The target is the glycine cleavage system H protein from Methylophaga, or possibly one domain of it. The site spreads over a strand, nearby loops and parts of helices, and a 91-residue minibinder faces it with its second and third helices.

Target sequence: MVDVNQRFFSSQHIWLTPLDGGNELRLGISEFLQDQLGDITHVHLPVIGQNYYIGDSLFVIESMKSATEFYSLLTGVVTAVNLPLTDTPQLINQDPFDTGWLCQMNVSDITHLPETLMSLAAYEAMLDG

Starting binder sequence: SRPLTKEERESVKKDVKELEKELKEELDKQPFSPKDKAAGEKVIEALMKLFREASADPGFTKEARARLKKAILKMLKNFIFLKNIENALKQ

Every structure and outcome here is a computed prediction, and none is a laboratory measurement. Each candidate makes one substitution in the best design so far.

Does changing binder alanine 46 to glutamine weaken the interaction? No, the predicted interaction tightens, and the substitution is kept. Both residues at this helix 2 position only graze the target's Ser11 and Thr116. An amide may suit those polar neighbours, but the contacts do not explain the gain.

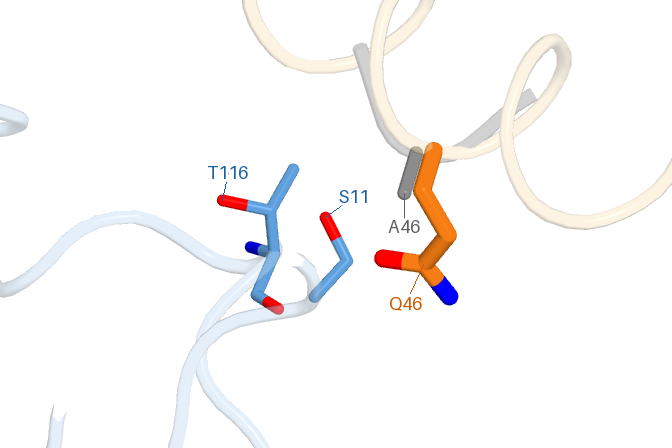
Alanine 46 to glutamine, with the old side chain in gray, the new one in orange, and target Ser11 and Thr116 in blue. In every panel, a dashed line is a polar contact in that particular model; the text follows the consensus of the predictions, so the two can differ.

Does alanine 71 to tyrosine improve binding? No, predicted binding declines sharply, so alanine stays. On helix 3, binder Ala71 rests against the target's Gly55 and Tyr71, whereas the candidate cannot be placed on the target with confidence. A space that fits a methyl group probably has no room for an aromatic ring.

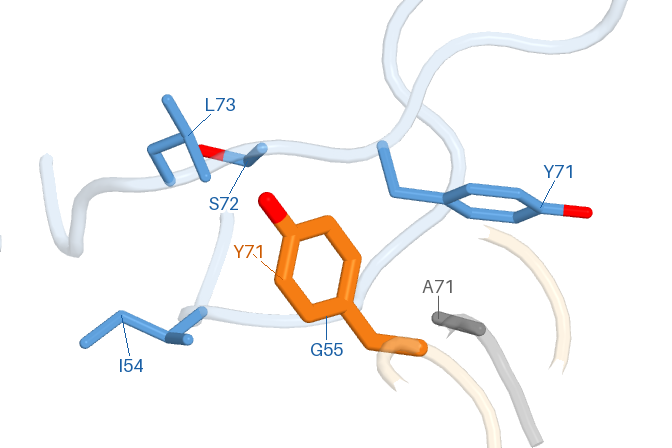
Binder alanine 71 to tyrosine, shown with target Ile54, Gly55 and Tyr71.

Is complex formation favoured or disfavoured by phenylalanine 81 to methionine? Favoured, in the prediction, and methionine is carried forward. Phe81 on helix 3 lies against Ser66 of the target's strand, and Met81 reaches target Thr68 as well. Losing the large, rigid ring may ease the fit along the strand.

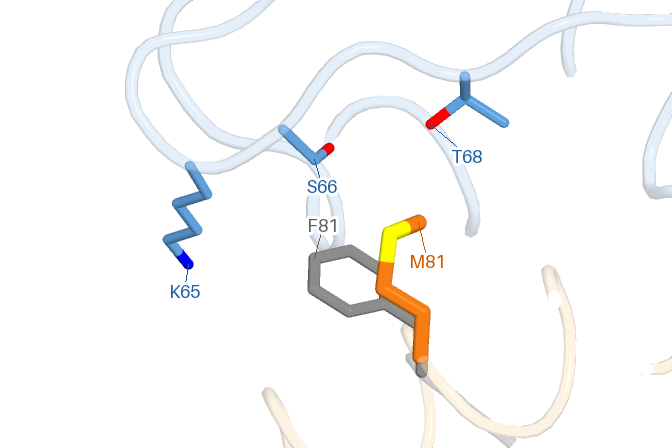
Phenylalanine 81 to methionine, with target Lys65, Ser66 and Thr68.

Would alanine 54 to tyrosine bind better or worse than the best design so far? Neither; it is predicted to bind about the same, and alanine remains. Binder Ala54 on helix 2 has no consistent partner. Tyrosine reaches the target's Ile54 and Pro114 and hydrogen-bonds to the backbone of its Leu73, so added contacts need not bring an advantage.

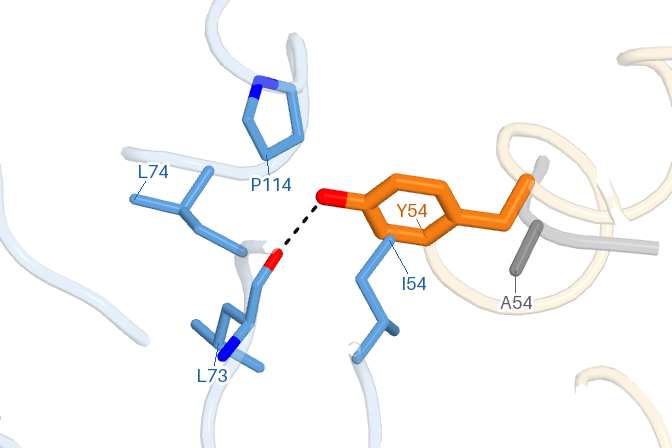
Binder alanine 54 to tyrosine, with target Ile54, Leu73 and Pro114.

Where does glutamate 53 to aspartate stand against the best design so far? Level in predicted binding, so glutamate stays. Glu53 on helix 2 leans on target Pro114. The shorter aspartate gives that up and sits near the like charge of target Glu115, which gains a salt bridge with binder Lys49. These changes may offset one another.

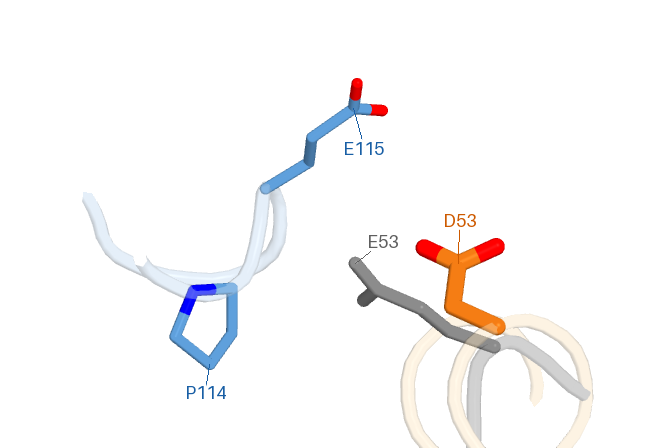
Glutamate 53 to aspartate, with target Pro114 and Glu115.

Should we expect asparagine 78 to glutamate to leave binding intact, or change it? Predicted binding changes greatly for the worse, and asparagine is retained. Asn78 on helix 3 touches target Thr68 and hydrogen-bonds to the backbone of target Glu69. With glutamate, no reliable arrangement of the complex emerges. Plausibly the longer, charged side chain cannot reproduce the amide's bond to the strand.

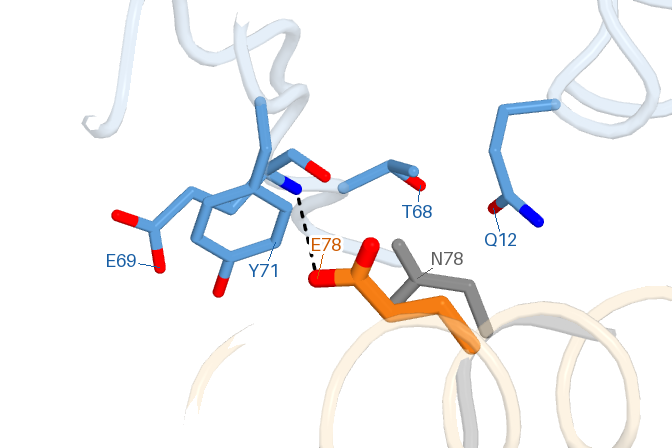
Asparagine 78 to glutamate, with target Thr68, Glu69 and Tyr71.

Does leucine 89 to glutamate weaken the interaction? No, the modelled interaction strengthens, and glutamate is adopted. Near the end of helix 3, Leu89 only brushes target Lys65, while Glu89 lies against it and forms a salt bridge. Binder Glu86 also gains a hydrogen bond to target Gln36. Pairing opposite charges is the likely benefit.

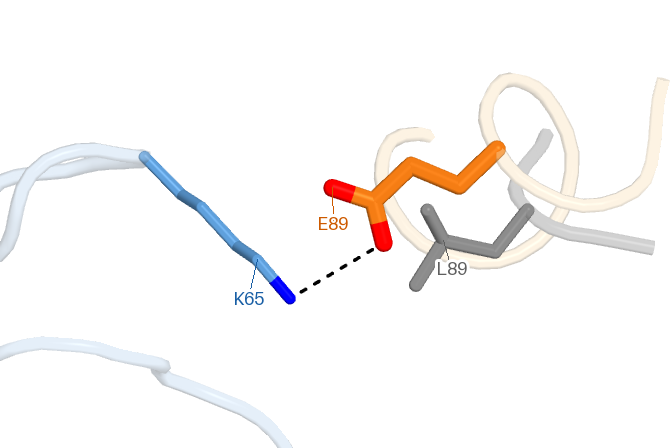
Leucine 89 to glutamate, with target Lys65.

Does leucine 47 to aspartate improve on the best design so far? Yes, predicted binding improves greatly, and aspartate is kept. Leu47 on helix 2 hardly reaches target Gln12, whereas Asp47 hydrogen-bonds to target Ser11. Binder Lys42 now meets target Met126, and binder Gln46 gains a backbone hydrogen bond with target Thr116 and contact with target Met118. A short polar group seems to suit this polar loop and may let the helix settle closer.

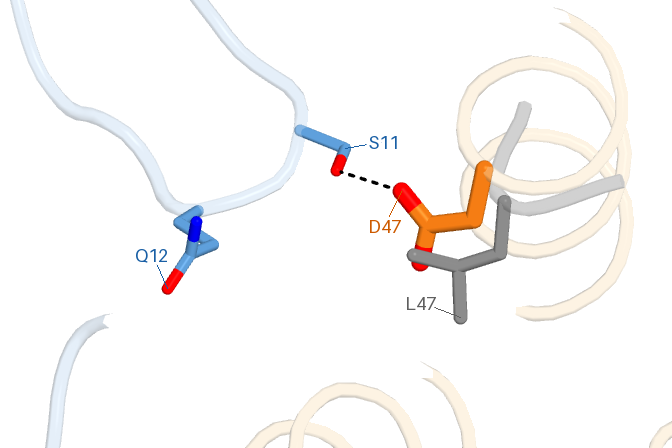
Leucine 47 to aspartate, with target Ser11 and Gln12.

Is complex formation favoured or disfavoured by leucine 82 to valine? Strongly disfavoured, as computed, so leucine stays. Leu82 on helix 3 sits against the target's Gln36 and Leu37, and valine exchanges Leu37 for Leu33. Although some contacts form elsewhere, binder Lys42 loses target Met126, and binder Glu53 loses target Pro114 and its bond to the Glu115 backbone. The shorter side chain may shift how the whole binder sits.

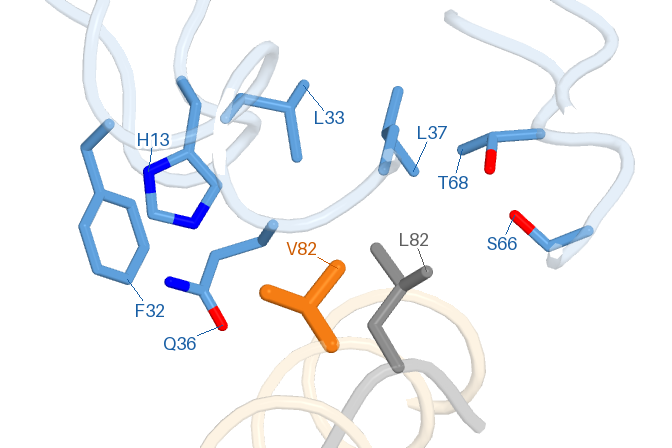
Leucine 82 to valine, with target Leu33, Gln36 and Leu37.

Would the candidate with methionine 81 to histidine bind better or worse? Neither; predicted binding is much the same, and methionine remains. Met81 rests on target Ser66, which histidine only skims, suggesting that close packing here is dispensable.

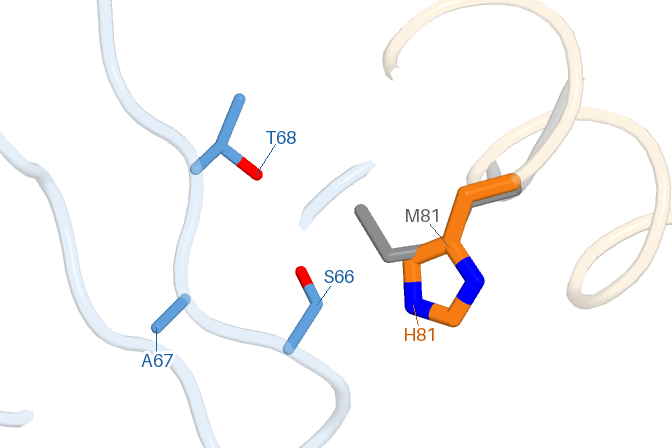
Methionine 81 to histidine, with target Ser66, Ala67 and Thr68.

Where does glutamine 46 to lysine stand? Behind the best design so far in predicted binding, so glutamine stays. Lysine preserves the backbone hydrogen bond with target Thr116 and the contact with target Met118, but binder Lys42 parts from target Met126. A second positive charge one helical turn away may displace Lys42.

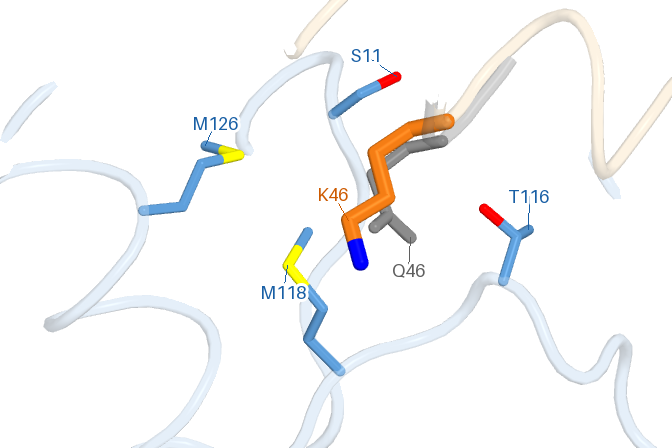
Glutamine 46 to lysine, with target Thr116, Met118 and Met126.

Should leucine 68 to methionine leave binding intact, or change it? Computed binding becomes far worse, and leucine is retained. Both side chains touch target Ile54 from helix 3, but binder Gln46 loses its backbone bond with target Thr116, and binder Leu82 loses target Leu37. The local contact does not explain the drop, though the distant losses hint at a shifted binder.

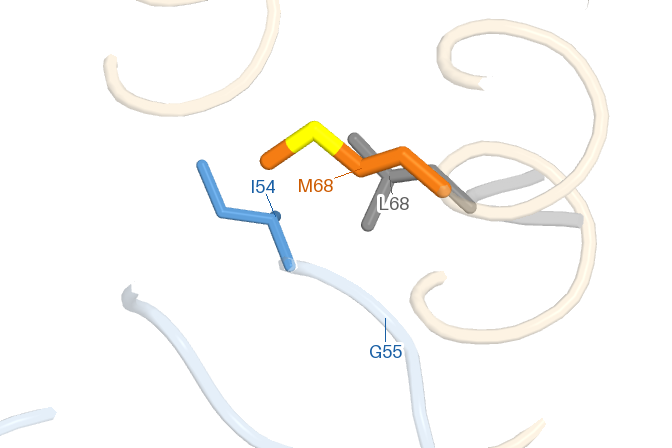
Binder leucine 68 to methionine, with target Ile54 and Gly55.

Does methionine 81 to glutamine weaken the interaction? No, the predicted interaction is essentially unaffected, and methionine stays. Firm contact with target Ser66 gives way to a light touch on Ser66 and Ala67, while binder Leu50 picks up target Leu73. Since histidine is also tolerated, methionine's earlier gain probably owes more to removing phenylalanine than to any particular contact.

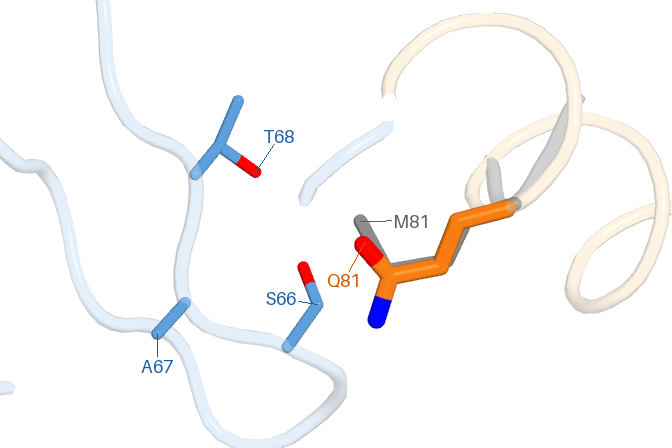
Methionine 81 to glutamine, with target Ser66, Ala67 and Thr68.

Does lysine 74 to glutamate improve binding? No, modelled binding is on a par, and lysine remains. Either residue on helix 3 lies against target Tyr71. The contact probably relies on the side chain's carbon stem, which would explain why reversing the charge matters little.

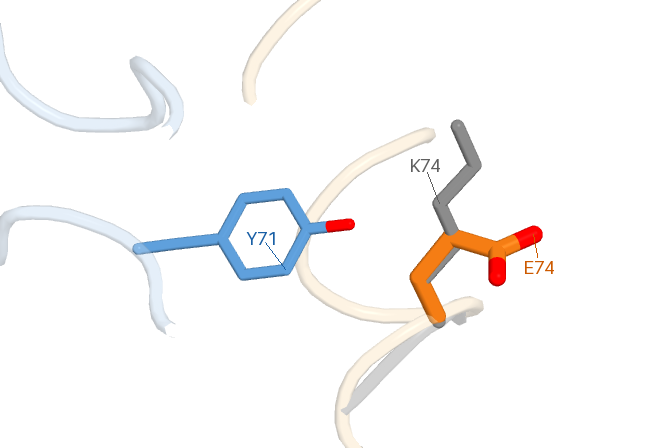
Lysine 74 to glutamate, with target Tyr71.

Is complex formation favoured or disfavoured by leucine 82 to phenylalanine? Disfavoured in the prediction, so leucine stays. On the target, the ring keeps Leu37 and trades Gln36 for Leu33 and Thr68. Binder Glu86 loses its hydrogen bond to target Gln36, and binder Glu89 no longer packs against target Lys65. The extra bulk may push the end of helix 3 away.

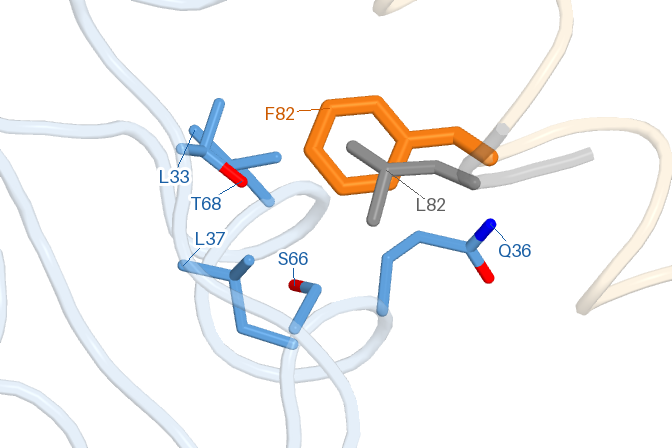
Leucine 82 to phenylalanine, with target Leu33, Gln36, Leu37 and Thr68.

Would asparagine 78 to tyrosine bind better or worse than the best design so far? Far worse, by prediction, and asparagine is kept. Where Asn78 meets target Thr68 and bonds to the target's Glu69 backbone, tyrosine leaves the binder's placement uncertain. As with glutamate, a larger residue seems unable to stand in for the small amide.

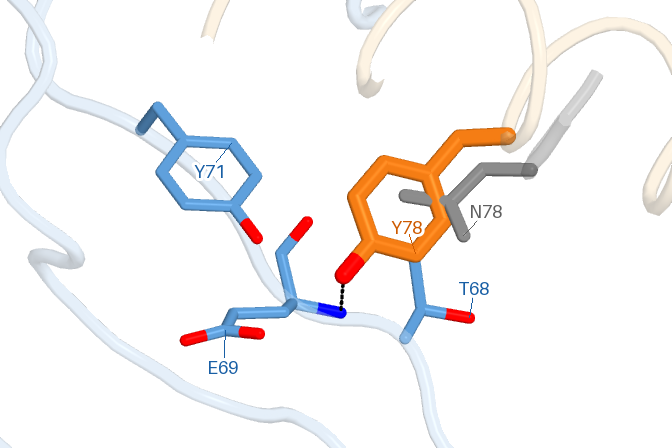
Asparagine 78 to tyrosine, with target Thr68, Glu69 and Tyr71.

Where does leucine 68 to tryptophan stand? Level with the best design so far in predicted binding, so leucine remains. Tryptophan keeps target Ile54 and adds Gly55 and Leu73, and binder Phe60 also reaches Ile54. However, binder Gln46 and Lys49 lose their contacts with target Thr116, and binder Glu53 leaves target Pro114. The broader packing may compensate for these losses in a way methionine cannot.

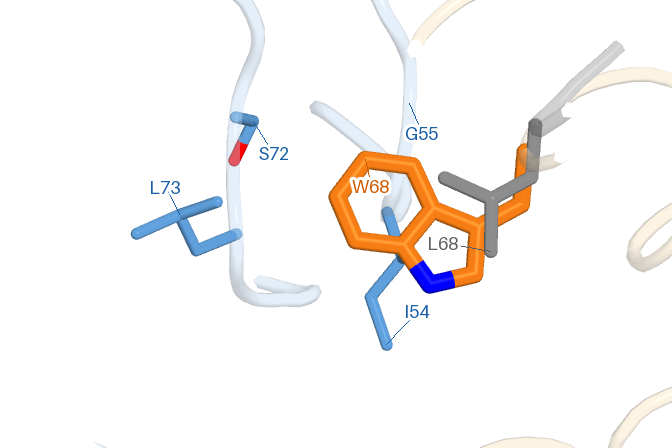
Binder leucine 68 to tryptophan, with target Ile54, Gly55 and Leu73.

The best design overall combines alanine 46 to glutamine, leucine 47 to aspartate, phenylalanine 81 to methionine and leucine 89 to glutamate. It is predicted to bind far better than the start, and its interface is modelled with confidence.

Final binder sequence: SRPLTKEERESVKKDVKELEKELKEELDKQPFSPKDKAAGEKVIEQDMKLFREASADPGFTKEARARLKKAILKMLKNFIMLKNIENAEKQ

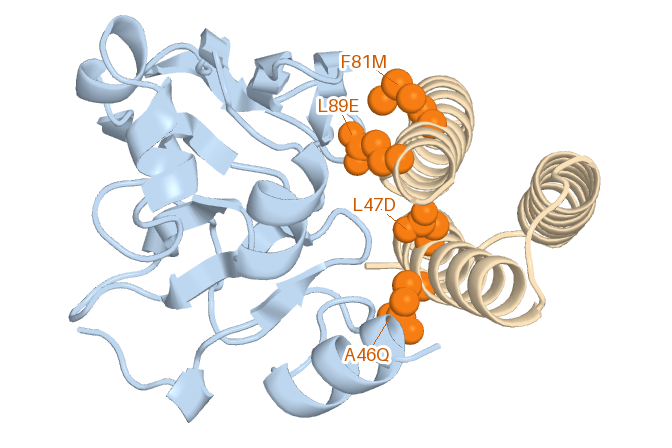
The whole final complex, with the target in pale blue, the binder in pale orange and the side chains that differ from the start as orange spheres.

On binder helix 3, the predictions favour a small alanine at 71 against target Gly55 and Tyr71, an asparagine at 78 bonded to the target's strand, a mid-sized leucine at 82 against target Gln36 and Leu37, and a glutamate at 89 paired with target Lys65. Binder position 68 covers target Ile54 about equally well with leucine or tryptophan. Position 81 accepts methionine, histidine or glutamine, and 74 accepts lysine or glutamate.

On helix 2, they favour polar residues facing the target's loops: aspartate at 47 for target Ser11, and glutamine at 46 beside target Thr116 and Met118. They disfavour a binder with alanine or lysine at 46, leucine at 47 or 89, methionine at 68, tyrosine at 71, glutamate or tyrosine at 78, phenylalanine at 81, or either the smaller valine or the larger phenylalanine at 82.